The target is Co-chaperone DjlA N-terminal domain-containing protein, from Bacteria.

Target sequence: MTVNNLTPLELVTHLFSCLQISDNQIDWEEKEVWADTLSALFPDHTPDRAQEILQSAYQTILPMDNFGRKNHLIAICKKLKDHYSKEELQNELAPKITELINADGMVLTAEVDSATIVAEKLGITIDISEN

Starting minibinder sequence: SARKRAIEKAKKLVKKFKKLLKKVEKQGDKKRAERLKELIDAIEEYAEAGTGLAYIRIASIVVLRLLKRYGLAEEAEALVKDQKEVKAEVRKAQ

Predicted structure:
Amino acid sequence: MTVNNLTPLELVTHLFSCLQISDNQIDWEEKEVWADTLSALFPDHTPDRAQEILQSAYQTILPMDNFGRKNHLIAICKKLKDHYSKEELQNELAPKITELINADGMVLTAEVDSATIVAEKLGITIDISEN
Amino acid sequence: SARKRAIEKAKKLVKKFKKLLKKVEKQGDKKRAERLKELIDAIEEYAEAGTGLAYIRIASIVVLRLLKRYGLAEEAEALVKDQKEVKAEVRKAQ
């Protein structure tokens, strides 16, 4: 699967989906953080379009095995760097990723692996809480 | 170097995590113990290889989070300073 044709809105949505999917479910708090992120970064989006994009991301990522999801996440991060500076990623995106991680209470090794990929590939610091 | 110091501090933190893992193992909940062991072993593996600083920083926070949830909040809080020292050295190495 290629990410070359994804818009920035789609890239962010795929990023959040990769971080959220642990047992093929997204809980309400995680969906709320994603929606808040879209409102902050893409104020002209519509809720109907955002929902379509979320469903498309979910359909793309769900069939992937762990290796495929990691490679997809890496590709997503590389494309985000084509669209945004390190400062934009650190100041605008990283706080929302932190909110997501704190909201879902990251506890699985696969979730730690995904957060590690994002931090390394985007060159950002993710300041999560031990609480 | 900051990388080497981060690795050394991570190894010391792992030893302390392993002591607390034994306490969790005595609680009798195998799933809790396995989850903690998986993370702690991965941190140790990275530290022994001298790599994986982002994983070490993130996973060590998650270990503290789990220890607090598993009834060892005071013990986990006592290790927060040690984890912050690892974080500081990792940031210097970036």

All structures and outcomes here were computed, and none was measured at the bench.

## Round 1: Q83Y

Q83Y, in binder helix 4, came out behind the starting design in the prediction. Glutamine had made no lasting contact, whereas tyrosine lay against target E130. Binder L64, R65 and K68 stopped packing against that glutamate, suggesting that the ring displaced them. The starting design remained the template, the best design so far and the basis for the next mutation.

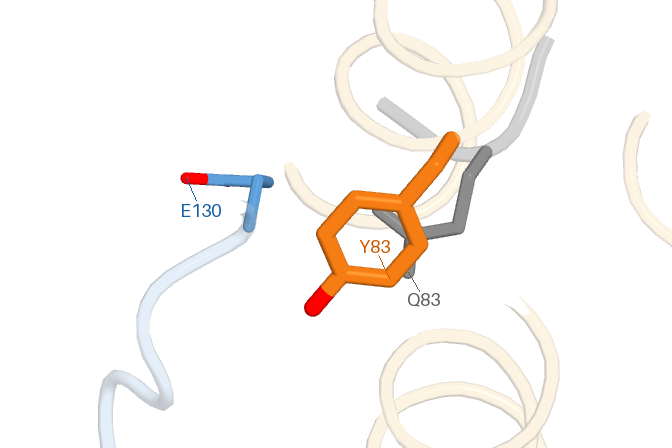
Q83Y beside target E130, with the old side chain gray, the new one orange and the target blue. The close-ups each come from a single predicted structure, whose polar contacts are dashed; the text follows the consensus of the predictions, so the two can differ.

## Round 2: R65T/K68N

R65T/K68N, in helix 3, was computed to be strongly unfavorable, leaving no reliable binding pose. R65 had hydrogen-bonded to target N102 and the S129 backbone, while K68 had a salt bridge to target E130 and a hydrogen bond to N131. The shorter, neutral replacements probably could not reach this acidic, polar stretch.

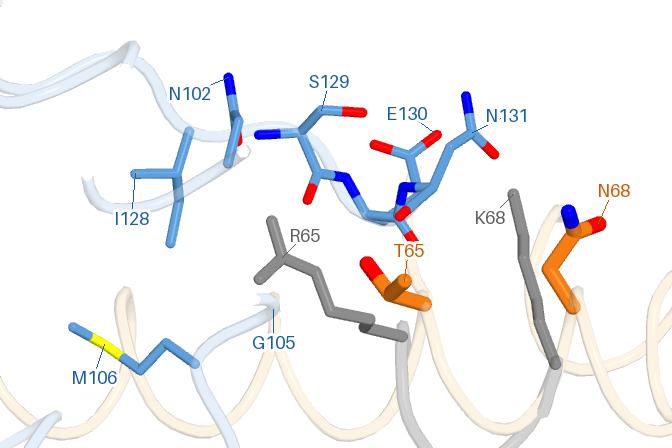
R65T/K68N overlaid on the earlier pose, near target N102, S129, E130 and N131.

## Round 3: R35H/R65A

R35H/R65A was a large predicted loss, and the binder could not be placed with confidence. R35, in helix 2, had rested against target V107, and alanine could not make R65's side-chain hydrogen bonds. Losing R65 was common to this round and the previous one, though it was never tested alone.

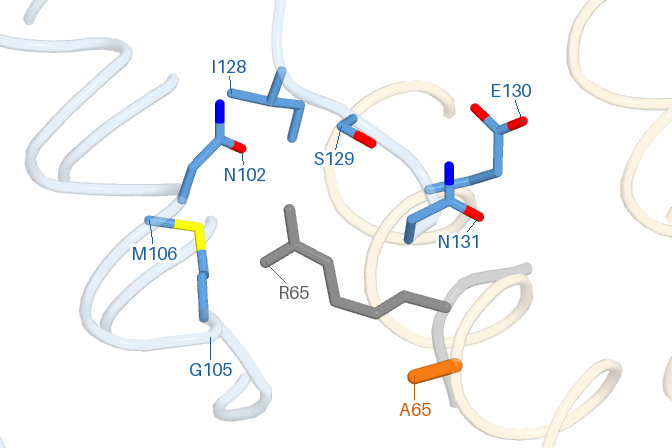
R65A overlaid on the earlier pose, near target N102, S129 and E130.

## Round 4: I61L

I61L, in helix 3, came out behind in the prediction. Isoleucine had touched target I128 and E130, while leucine kept only I128. A new salt bridge from binder R57 to target D127 did not compensate. Both side chains are hydrophobic and equal in size, so shape probably mattered.

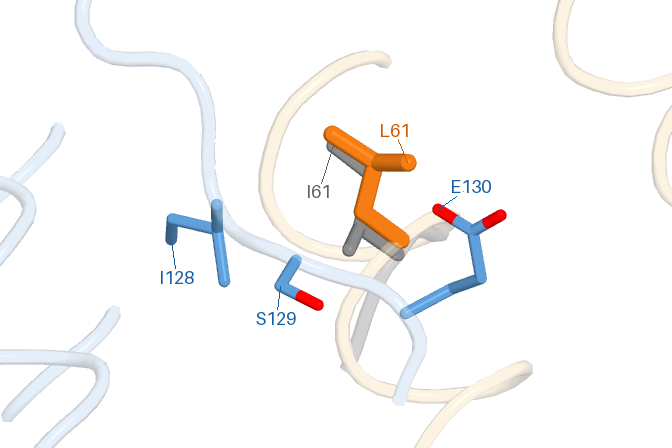
I61L with target I128, S129 and E130.

## Round 5: K87Q

K87Q, in helix 4, was a predicted gain and became the template. Lysine had formed a salt bridge with target D127, and glutamine had no consistent partner. The contacts did not explain the gain, although exposed salt bridges often contribute little because water competes for both charges.

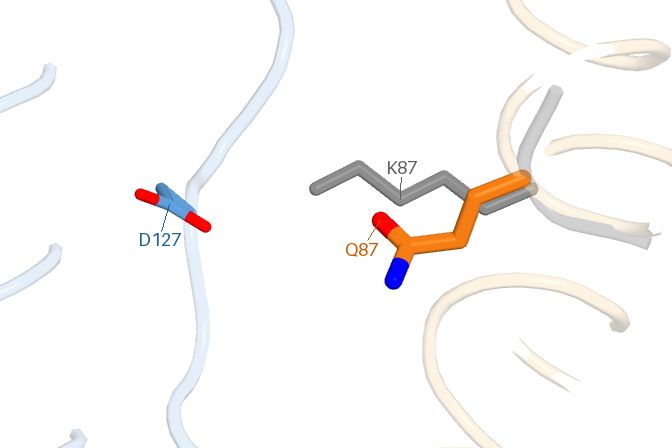
K87Q with target D127.

## Round 6: R57N/I58V

R57N/I58V, in helix 3, fell far behind in the prediction and gave no dependable pose. R57 had hydrogen-bonded to the backbone of target I126, and I58 had sat against target A115 and I128. Shortening both side chains may have weakened a polar anchor and a hydrophobic contact together.

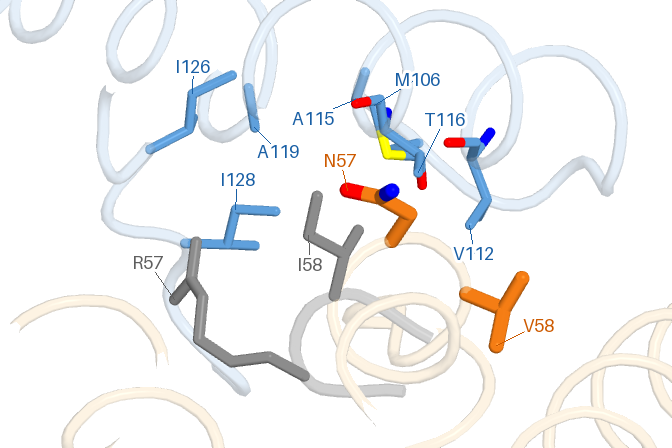
R57N/I58V overlaid on the earlier pose, near target A115, I126 and I128.

## Round 7: I58F/I61L

I58F/I61L was computed to be highly unfavorable. Phenylalanine retained target A115 and I128 and added T116, A119 and I126, while L61 kept isoleucine's partners, I128 and E130. Broader contact was evidently not enough, and the ring may have fitted poorly. I61L had already been a predicted loss alone, so the two mutations may both have contributed.

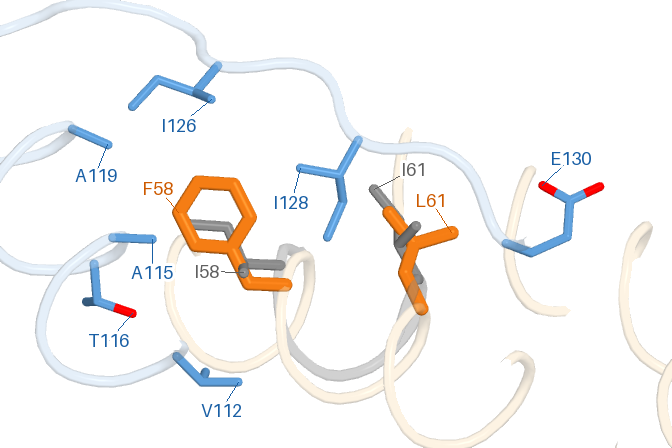
I58F/I61L with target A115, T116, A119, I126, I128 and E130.

## Round 8: Q83Y

Q83Y, now on the K87Q template, was a large predicted loss. Neither glutamine nor tyrosine engaged the target consistently, and binder I58 lost its contact with target I128. The ring may have disturbed the hydrophobic packing indirectly while adding none of its own.

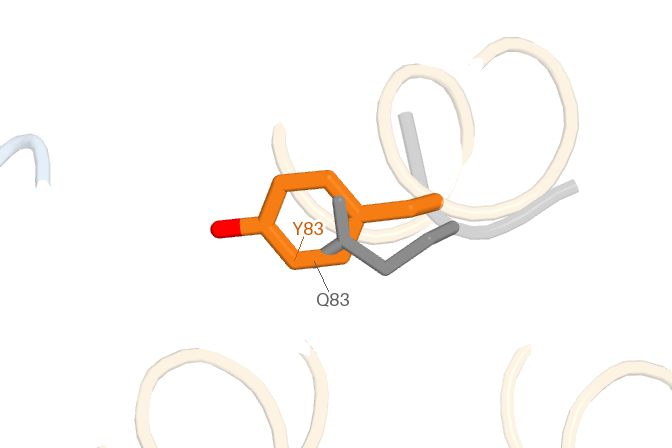
Q83Y, with no target residue near enough to draw.

## Round 9: A54I/R57L

A54I/R57L, in helix 3, came out ahead in the prediction, and both mutations entered the template. Alanine had touched only target E120, whereas isoleucine also reached T116. Leucine gave up arginine's backbone hydrogen bond and merely grazed target I126. Binder L39 and Y55 gained contacts with target T109 and D113 respectively, while binder V62 lost target V112. Fuller coverage of the target helix may have helped, but neither mutation was tested separately.

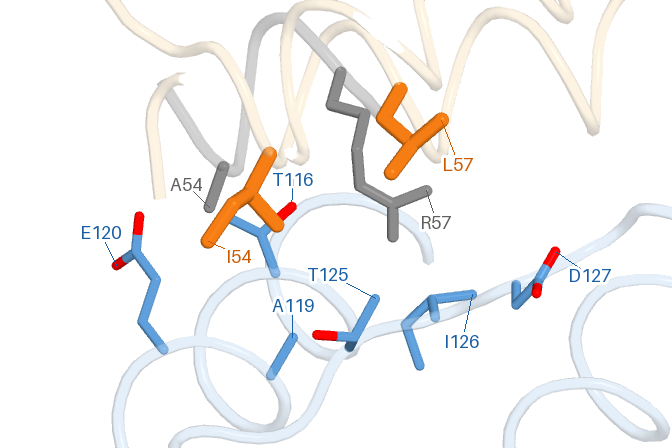
A54I/R57L with target T116, E120 and I126.

## Round 10: Q83Y/Q94N

Q83Y/Q94N was computed to be favorable, and the pair was carried forward. Unlike glutamine, Y83 settled against target I128, a suitable hydrophobic partner for a ring. Position 94, at the binder's C-terminus, had no regular contact before or after. Binder Y55, I58 and I61 gained target T116, I126 and I101 respectively. The revised helix 3 may have made tyrosine useful, though a contribution from Q94N could not be excluded.

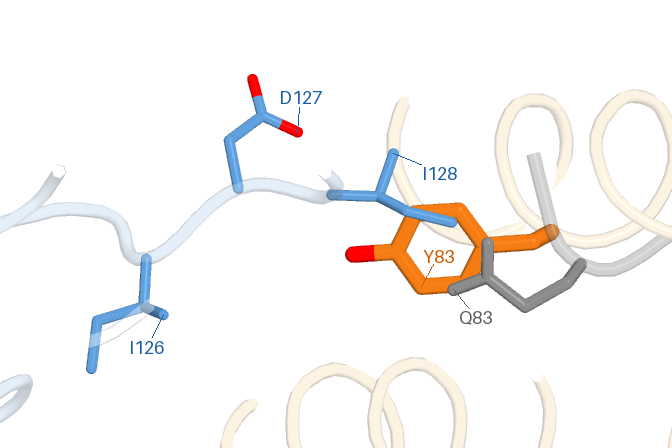
Q83Y with target I126, D127 and I128.

## Round 11: I58F/Q87A

I58F/Q87A produced a large predicted loss. Phenylalanine kept target A115 and I126, lost V112 and added T116, A119 and I128. Meanwhile, binder Y55 lost target D113 and T116, and binder I61 lost target I101, as though the ring had pushed its neighbors aside. Alanine also removed the hydrogen bond that Q87 now made to target D127, so the cause remained uncertain.

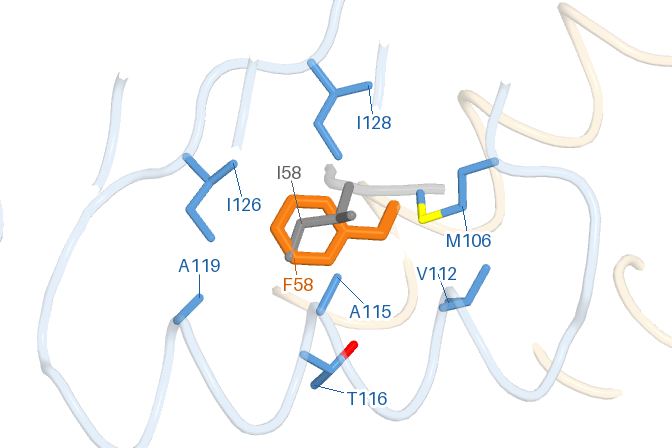
I58F with target V112, A115, T116, A119, I126 and I128.

## Round 12: L57N/E77K

L57N/E77K came out far behind in the prediction, with no trustworthy placement of the binder. Neither L57 in helix 3 nor E77 in helix 4 had been in stable contact with the target, so lost contacts did not explain the result.

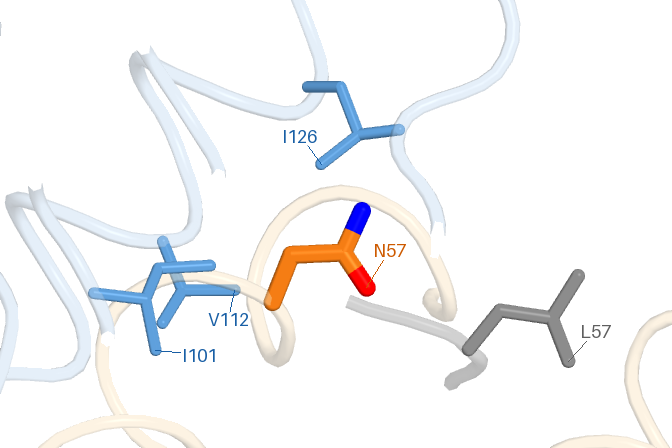
L57N overlaid on the earlier pose, near target I101, V112 and I126.

## Round 13: I54N

I54N was computed to be unfavorable. Isoleucine had spanned target T116 and E120, but asparagine retained only E120. A polar amide was probably a poorer match for the nonpolar parts of these side chains, such as the threonine methyl group.

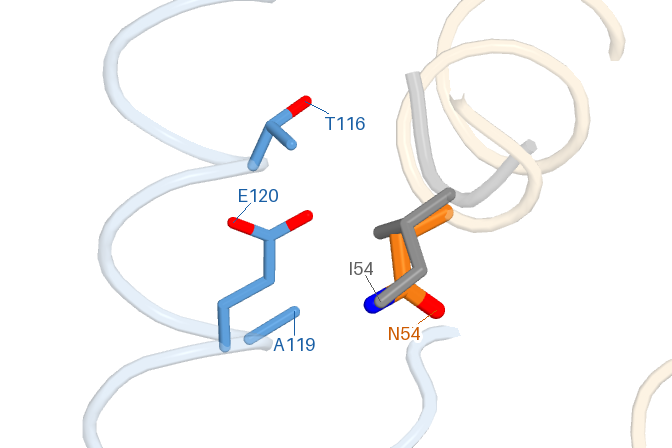
I54N with target T116, A119 and E120.

## Round 14: A47V/I54N

A47V/I54N was also a predicted loss. Position 47, in helix 2, did not engage the target as either alanine or valine. N54 touched target A119 and E120 but again lost T116. The outcome resembled that of I54N alone, with no sign of a rescue by valine.

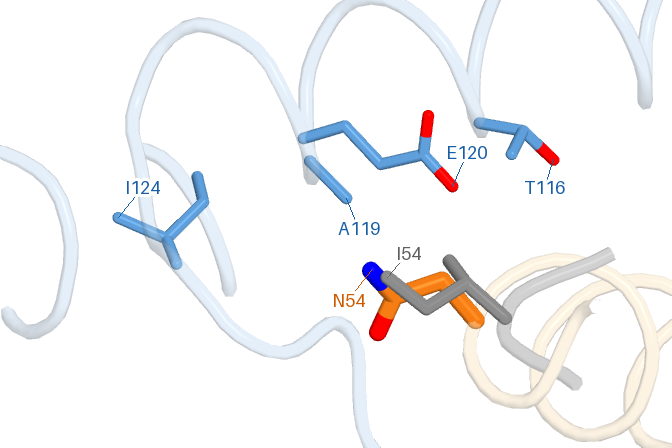
I54N with target T116, A119, E120 and I124.

## Round 15: Q87I

Q87I was computed to be strongly unfavorable. Glutamine's hydrogen bond to target D127 gave way to isoleucine resting against T125 and D127. A nonpolar group probably shielded the carboxylate from water without satisfying it, and a new salt bridge from binder K84 to that aspartate did not make up the difference.

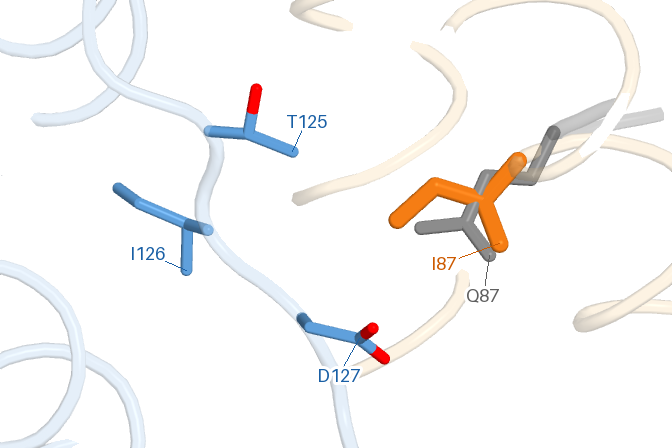
Q87I with target T125, I126 and D127.

## Round 16: L57N/I58V

L57N/I58V was a large predicted loss, and no convincing pose emerged. L57 had lacked a persistent partner, while I58 had nestled against target V112, A115 and I126. Valine may have underfilled that patch, but it was only ever tried alongside N57.

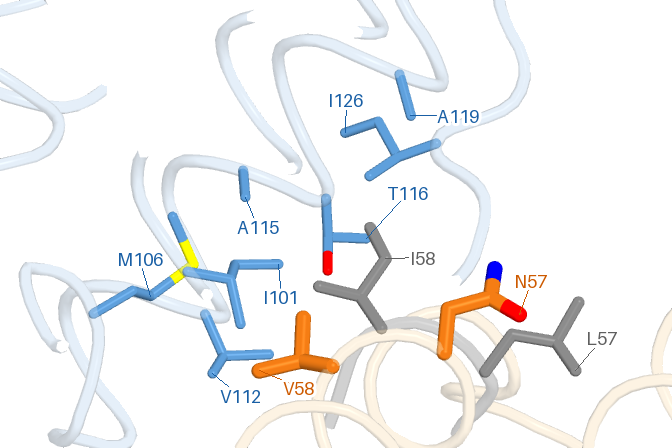
L57N/I58V overlaid on the earlier pose, near target V112, A115 and I126.

## Round 17: L57N

L57N alone fell far behind in the prediction, again without a reliable pose. It was therefore sufficient to account for rounds 12 and 16, despite leucine's lack of firm target contact. Arginine and leucine, both tolerated here, favor helices and have more hydrocarbon than asparagine. Asparagine may have weakened helix 3 or poorly suited the surface near target I126.

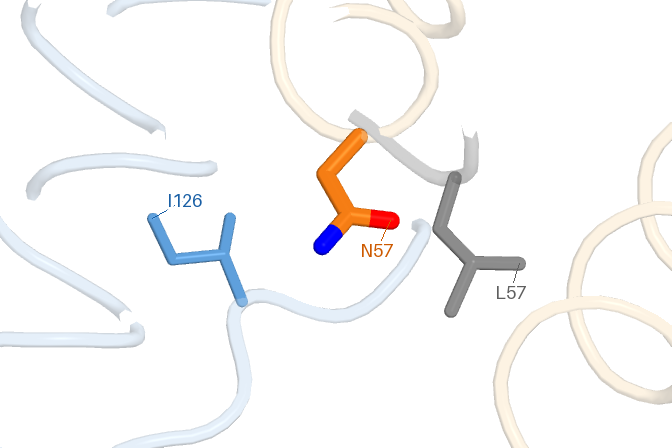
L57N overlaid on the earlier pose, near target I126.

## Round 18: I61A

I61A was computed to be highly unfavorable. Isoleucine had contacted target I101, D127 and I128, while alanine reached only I128. Binder V62 and R65 also lost target I101, and binder I58 lost target I126. Removing this bulk apparently loosened the surrounding hydrophobic cluster.

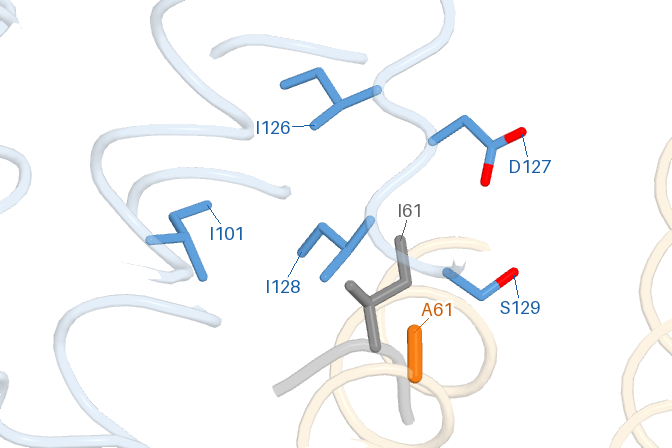
I61A with target I101, I126, D127, I128 and S129.

## Round 19: Q87S

Q87S was neutral in the prediction, and the template kept glutamine. Serine preserved the hydrogen bond to target D127, and binder Y83 added another to the same residue. An uncharged hydrogen-bond donor seemed to matter more here than side-chain length.

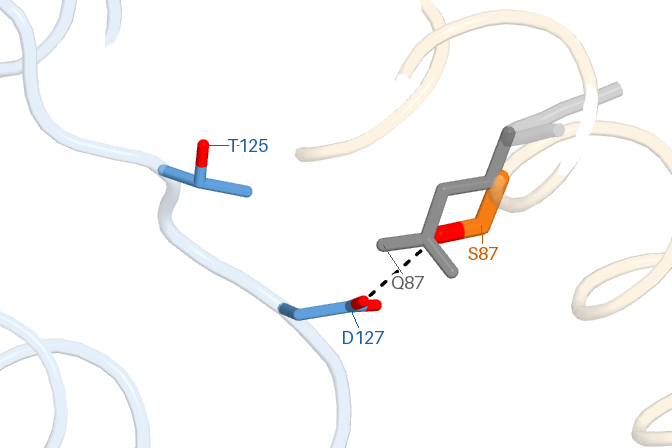
Q87S with target T125 and D127.

## Final design

The best design came from round 10 and carried A54I/R57L/Q83Y/K87Q/Q94N. It came out far ahead of the start in the prediction, with a confidently modelled interface.

Final sequence: SARKRAIEKAKKLVKKFKKLLKKVEKQGDKKRAERLKELIDAIEEYAEAGTGLIYILIASIVVLRLLKRYGLAEEAEALVKDYKEVQAEVRKAN

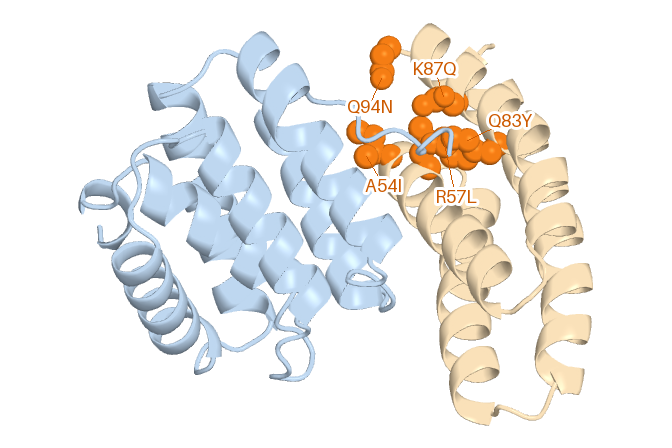
The final complex, with the target pale blue, the binder pale orange and side chains that differ from the start as orange spheres.

## What the target wants

The predictions favored a hydrophobic face on binder helix 3. I54 and Y55 covered the target helix around T116, I58 met target V112, A115 and I126, and I61 and V62 met target I101. Isoleucine was preferred to asparagine at 54, and to leucine or alanine at 61. Phenylalanine and valine at 58 appeared only in unfavorable pairs. Position 57 accepted leucine or arginine, while asparagine was consistently disfavored.

Around this core, the predictions favored basic or polar partners for the target's acidic loops. Binder R65 and R69 paired with target D104, binder K84 with target E130, and binder R91 with target D127. Both variants lacking R65 lost their pose, although each carried another mutation. Position 87 did best with glutamine or serine facing target D127, less well with lysine, and poorly with isoleucine. Tyrosine at 83 was favored only in the setting where it reached target I128. Extra contacts did not reliably give a predicted gain, particularly when neighboring side chains lost theirs.